Q: The target is bacterial 6-carboxy-5,6,7,8-tetrahydropterin synthase: MYEIFVKMHFSSAHRLISYNGECSKLHGHNWEVMVYARTSKLNEIGIALDFKEFKKSVKEEIDKFDHVYLNDLEDYKDMNPTAENIARVLYNTLSKKINTDDIKIHMVEIWESEKQGARYFE

The starting nanobody, numbered sequentially along its chain, is: QVQLQESGGGLVQPGGSLRLSCAASGSNVSDLNMGWYRQDPGKGRELVALIFIDDMIVYAGSVKGRFTISRDNAKNTVYLEMSSLKPEDTAVYYCNASEDEDLTEEDQFWGQGTQVTVSS

The two are predicted to dock like this:
Amino acid sequence: MYEIFVKMHFSSAHRLISYNGECSKLHGHNWEVMVYARTSKLNEIGIALDFKEFKKSVKEEIDKFDHVYLNDLEDYKDMNPTAENIARVLYNTLSKKINTDDIKIHMVEIWESEKQGARYFE
Amino acid sequence: QVQLQESGGGLVQPGGSLRLSCAASGSNVSDLNMGWYRQDPGKGRELVALIFIDDMIVYAGSVKGRFTISRDNAKNTVYLEMSSLKPEDTAVYYCNASEDEDLTEEDQFWGQGTQVTVSS
């Protein structure tokens, strides 16, 4: 089994809404994203997935969040844009975009700072 | 104390452009989180754009790609360059400043607002 990964970042702000409808303060973060894919199969030159193609696909999804107030995005109308939920949203969209019979997205990891983050995997 | 004066509002046709200015006094714009909010009649204020002290920039999803916030430290002024204006952009635009990293409304300074109207 081979695992490949790419690291990217984006900057955005968000608010979290509590159970009683109160909003947290608006917070800006420089987010770090790690995306992991797995395969048991390599191509004829020993590559699981071309990193340029992998990065391009991930960047297209990350750019939708970059420099955006996340709460405005459709994905976050019914859920708070927490690191956990951002990871799950990206996992689902990247799986639809990238998965093949041989290559599967394994995990998305989101860091809201150097000290804390969340992972989503299935 | 920090005081903010907006200018540059007006009437413009759909697809047009405007540049809003927010002149600050009482503190340097480089030491403040600065932003633009807007308010439709009968609605609350909504975020349009922010520029943080560390120069991180964030936009509302509805304006990203059309609006650009910038800071000119020499003129102590923050700008909002608005392009591809739509009727939905019609609102009073307010400049905002905060010394707090968390940008709470209670610790914020507001300008008086400038009207932007996008109409045929």

A: All structures and outcomes here are computed predictions, plausible but never checked by measurement.

Q: Does N33T+I57H+V58A cost us any predicted binding?

A: No, it gains some and becomes the working design. In CDR2, His57 keeps the backbone hydrogen bond to target His67 and also rests against it. Ala58 only grazes the patch Val58 covered, including target Ala13, Val68 and Tyr69, while binder Phe52 now reaches Ala13. Position 33 in CDR1 makes no lasting contact, and no substitution can be credited alone.

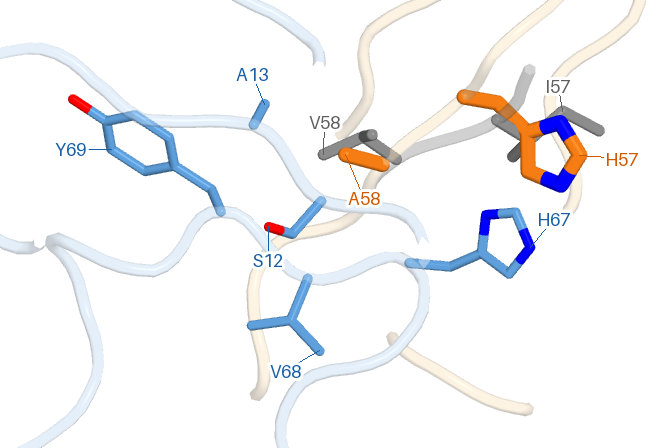
V58A and I57H near target Ser12, Ala13, His67, Val68 and Tyr69, with old side chains gray, new ones orange and target residues blue. In every panel, a dashed line is a polar contact in that particular model; the description keeps to bonds found in a majority of the models.

Q: Is modelled binding enhanced by L50Q+Y59F+E101F?

A: No, it is greatly diminished, with no reliable placement on the target. In CDR2, Leu50 lay against target Leu26, and Tyr59 paired its backbone with target His67 and Tyr69; CDR3's Glu101 had no steady partner. Polar glutamine may suit Leu26 poorly, but the cause isn't isolated.

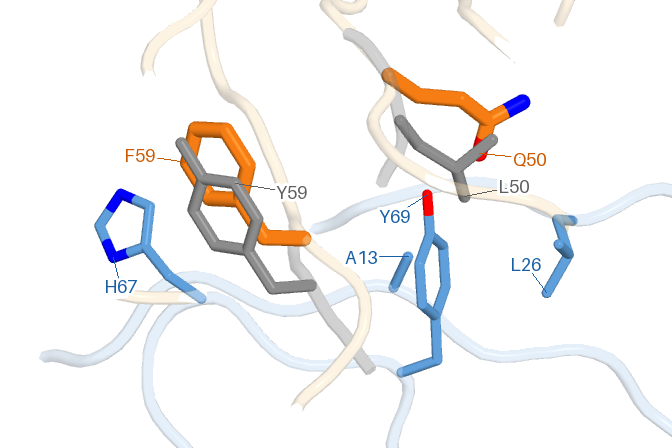
Y59F and L50Q with target Ala13, Leu26, His67 and Tyr69.

Q: Does L50G+Y59S+L103F improve predicted binding?

A: No, it's roughly neutral and isn't kept. Gly50 nearly loses target Leu26, but binder Leu47 and Phe52 meet it instead, perhaps compensating. Ser59 retains both backbone bonds, which need no aromatic ring, and CDR3's Phe103 leans on target Lys25.

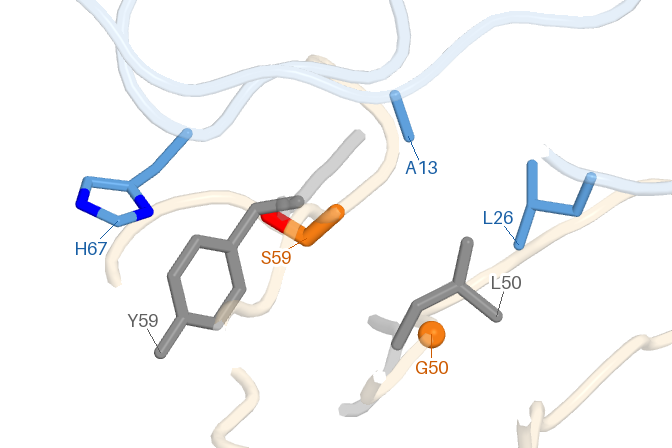
Y59S and L50G with target Ala13, Leu26 and His67.

Q: So if I introduce M56Y+H57N+L103F, does predicted binding go down?

A: Yes, sharply, and the model cannot settle on a complex. CDR2's Met56 lay against target Ser11 and Gly28, where a rigid ring might not fit, and Asn57 offers target His67 less surface. Phe103 was just tolerated, so suspicion leans toward the other two.

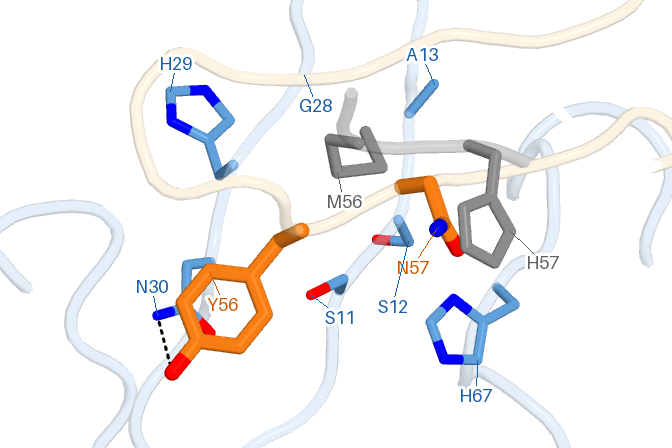
M56Y and H57N with target Ser11, Gly28, Asn30 and His67.

Q: Would you expect M56I+D102E+L103I to help this binder engage the target?

A: Yes, it should help, and it becomes the working design. Ile56 lies along target Gly28, His29 and Asn30. In CDR3, the longer Glu102 forms a salt bridge with target Lys25, which Asp102 only brushed, and touches His27. Ile103 gains backbone pairing and packing with target Leu26. Together they plausibly secure both loops along one strand.

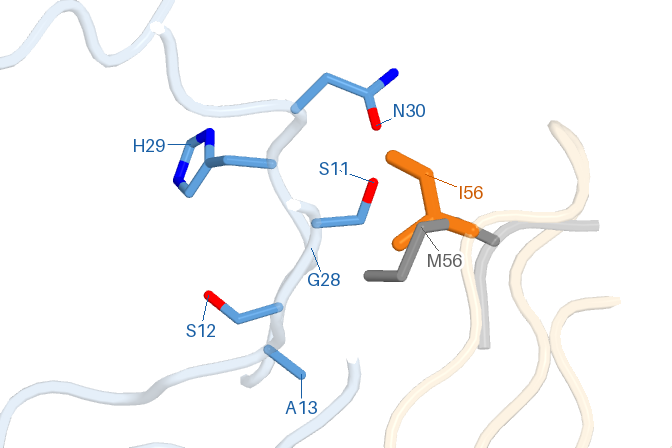
M56I with target Ser11, Gly28, His29 and Asn30.

Q: Does Y59L+E102K+I103G+T104P cost us anything in the model?

A: No, predicted binding holds, but without a gain it isn't kept. Leu59 preserves the backbone bonds to target His67 and Tyr69. Lys102 loses the salt bridge and Gly103 the backbone pairing, while Pro104 moves from target Lys25 to Leu26. Those CDR3 bonds appear dispensable in this combination.

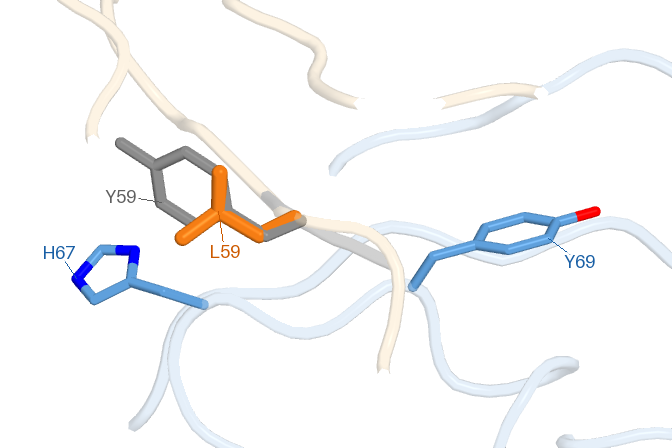
Y59L with target His67 and Tyr69.

Q: Is predicted binding enhanced by D54S?

A: Yes, and Ser54 joins the working design. Neither side chain at this CDR2 position steadily touches the target, and binder Ala58 loses a contact with target Ser12, so the contacts don't explain the gain. Removing a charge beside binder Asp55 might ease the loop.

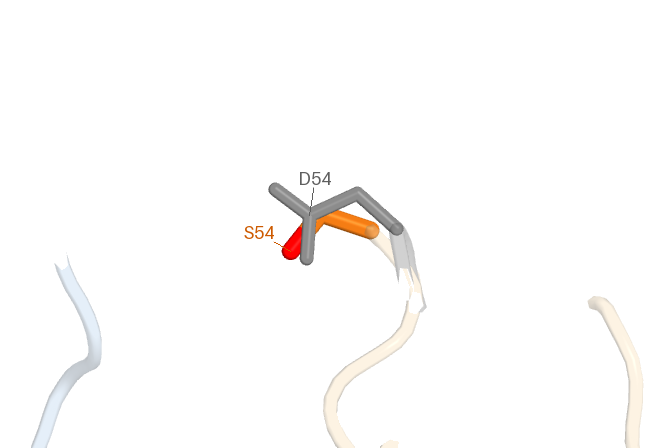
D54S, with no target residue close enough to be drawn.

Q: Does F52M+I56T+A58G+E102D improve modelled binding?

A: No, it makes it much worse, leaving no trustworthy binding position. CDR2's Phe52 sat against target Ala13, His27 and Gly28, flanked by binder Ile56 and Ala58. Changing all three removes a ring and nonpolar surface, which may loosen the fit, while Asp102 shortens the reach toward target Lys25.

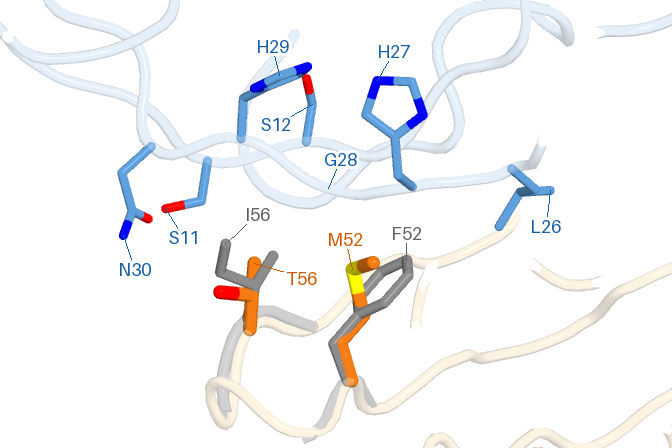
I56T and F52M laid onto the earlier design's pose, with target Leu26, His27, Gly28, His29 and Asn30.

Q: So if I introduce F52Y alone, does predicted binding go down?

A: Yes, it drops steeply. Tyr52 still contacts target His27 and Gly28 and adds hydrogen bonds to the backbone of Leu26 and Gly28, but loses Ala13. The hydroxyl may displace the ring or be costly to bury. Extra hydrogen bonds don't guarantee a better design.

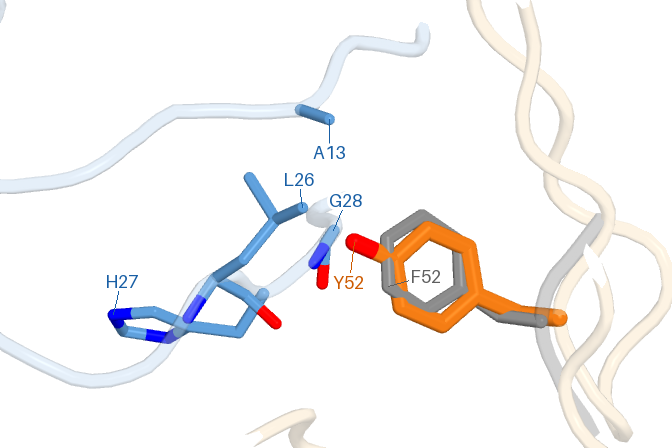
F52Y with target Ala13, Leu26, His27 and Gly28.

Q: Would you expect F52Y+Y59Q+E102Q to help engagement?

A: No, it should hinder it badly, and no dependable complex emerges. Tyr52 was already harmful alone and could account for this. That leaves little to conclude about Gln59, at the backbone pairing with target His67 and Tyr69, or the uncharged Gln102 near target Lys25.

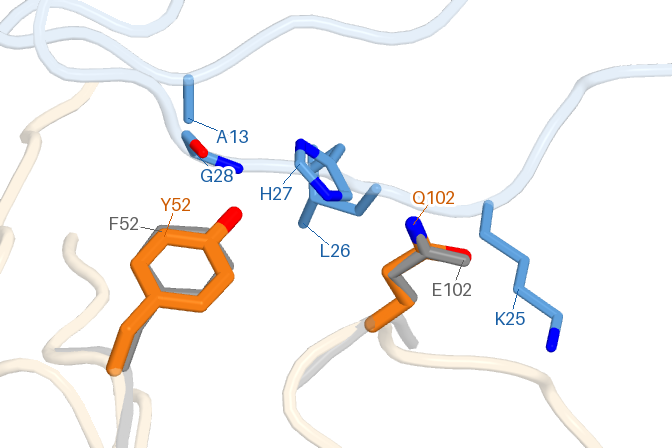
F52Y and E102Q with target Ala13, Lys25, Leu26, His27 and Gly28.

Q: Does F52I+A58F+E102G+T104R cost us predicted binding?

A: Yes, a great deal, and the placement becomes uncertain. Ile52 lacks the flat ring, Phe58 may crowd target Ala13 and Val68, and Gly102 with Arg104 makes the loop more positive beside target Lys25. Any of these could contribute.

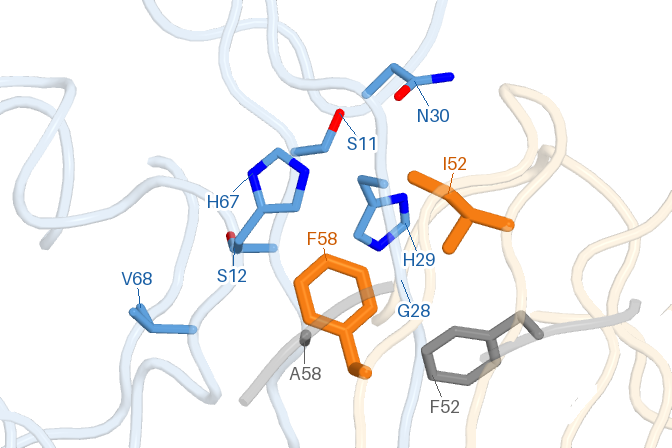
A58F and F52I with target Ser12, Gly28, His67 and Val68.

Q: Is modelled binding enhanced by F52S?

A: No, it is severely diminished. Ser52 holds none of the ring's contacts with target Ala13, His27 and Gly28. Binder His57 also loses its side-chain grip on target His67, and binder Ala58 leaves target Val68. Phe52 therefore seems to brace the rest of CDR2.

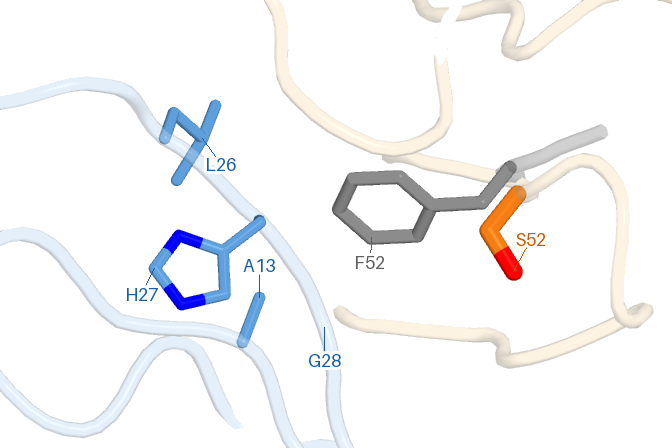
F52S with target Ala13, Leu26, His27 and Gly28.

Q: Does H57I+D100S+T104D+Q108A improve predicted binding?

A: Yes, and this mutant becomes the working design. Ile57 keeps only the backbone bond to target His67. In CDR3, Asp104 touches target Lys25 as threonine did, while positions 100 and 108 have no steady partners. The unchanged binder Glu105 gains a salt bridge to target Arg15, which may outweigh the lost histidine contacts.

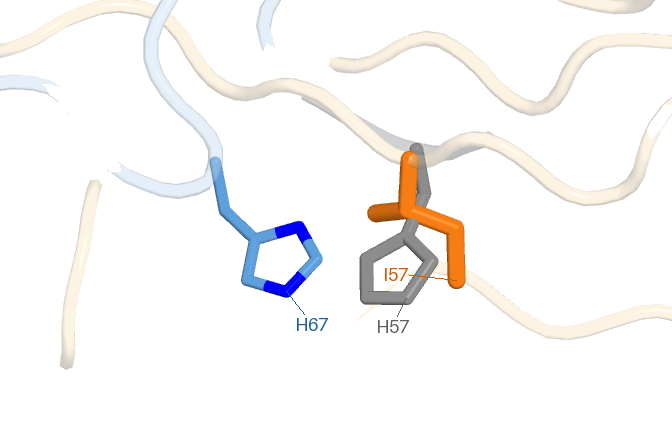
H57I with target His67.

Q: So if I introduce N28S+D55G+I57Y+S98A, does predicted binding go down?

A: No, it goes up, and all four enter the working design. Tyr57 adds a hydrogen bond and ring contact with target His67 while keeping the backbone bond, and binder Ala58 regains target Val68. Positions 28, 55 and 98, one in each CDR, make no lasting contact. Tyr57 is the visible explanation, though the others could help by shaping the loops.

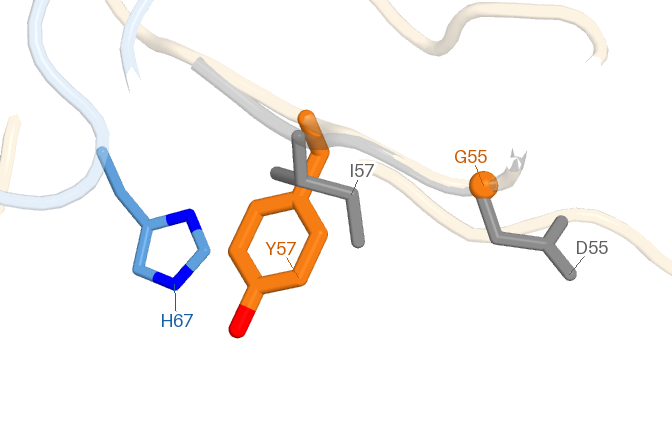
I57Y and D55G with target His67.

Q: Would you expect F52L+A58S+E102P+D104E to help engagement?

A: No, it should hinder it strongly. Ser58 gains a hydrogen bond to the backbone of target Ala13, Glu104 forms a salt bridge with target Lys25, and Pro102 keeps glutamate's contacts. But Leu52 retains only target Gly28, losing Ala13 and His27. Given the single substitutions at 52, losing phenylalanine is the likeliest cause.

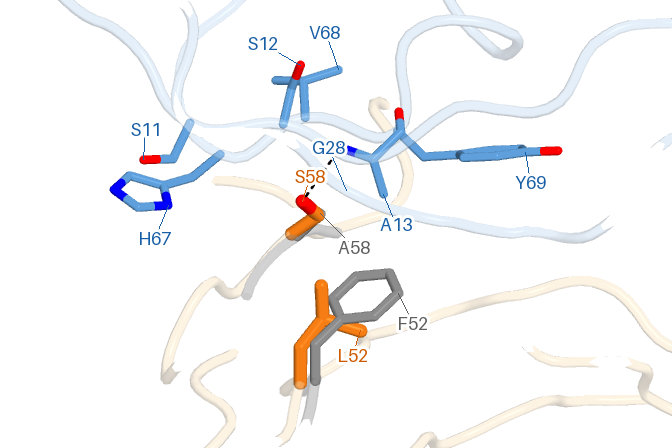
A58S and F52L with target Ala13, Gly28, His67 and Val68.

Q: Which design comes out best overall?

A: The working design completed by N28S+D55G+I57Y+S98A, which has a confidently modelled interface and is predicted to bind far better than the start. Its sequence is: QVQLQESGGGLVQPGGSLRLSCAASGSSVSDLTMGWYRQDPGKGRELVALIFISGIYAYAGSVKGRFTISRDNAKNTVYLEMSSLKPEDTAVYYCNAAESEEIDEEDAFWGQGTQVTVSS

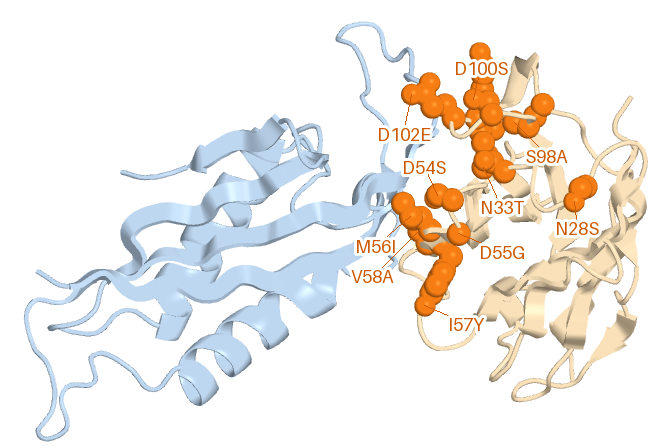
The whole final complex, with the target pale blue, the binder pale orange and side chains that differ from the start as orange spheres.

Q: What does this target want from a binder?

A: The predictions favor an interface centred on CDR2, above all Phe52 against target Ala13, His27 and Gly28. Around it, they favor Ile56 along target residues 28 to 30 and a small Ala58 by Ala13 and Val68, though both arrived with other substitutions. Binder positions 57 and 59 bond through their backbones to target His67, and 59 also to Tyr69. These tolerate several side chains, with Tyr57 adding contacts of its own.

Binder Leu50 covers target Leu26, and the framework contributes Leu47 against target Tyr69 and hydrogen bonds from Gly61 and Lys64. CDR3 is more forgiving, but the favored version pairs Ile103 with target Leu26 and places acidic Glu102, Asp104 and Glu105 near target Lys25 and Arg15.

The predictions argue most clearly against replacing Phe52, even with tyrosine, and new hydrogen bonds or salt bridges did not make up for its loss. Bulky rings at 56 or 58 and glutamine at 50 also look risky, although those were only seen in combination.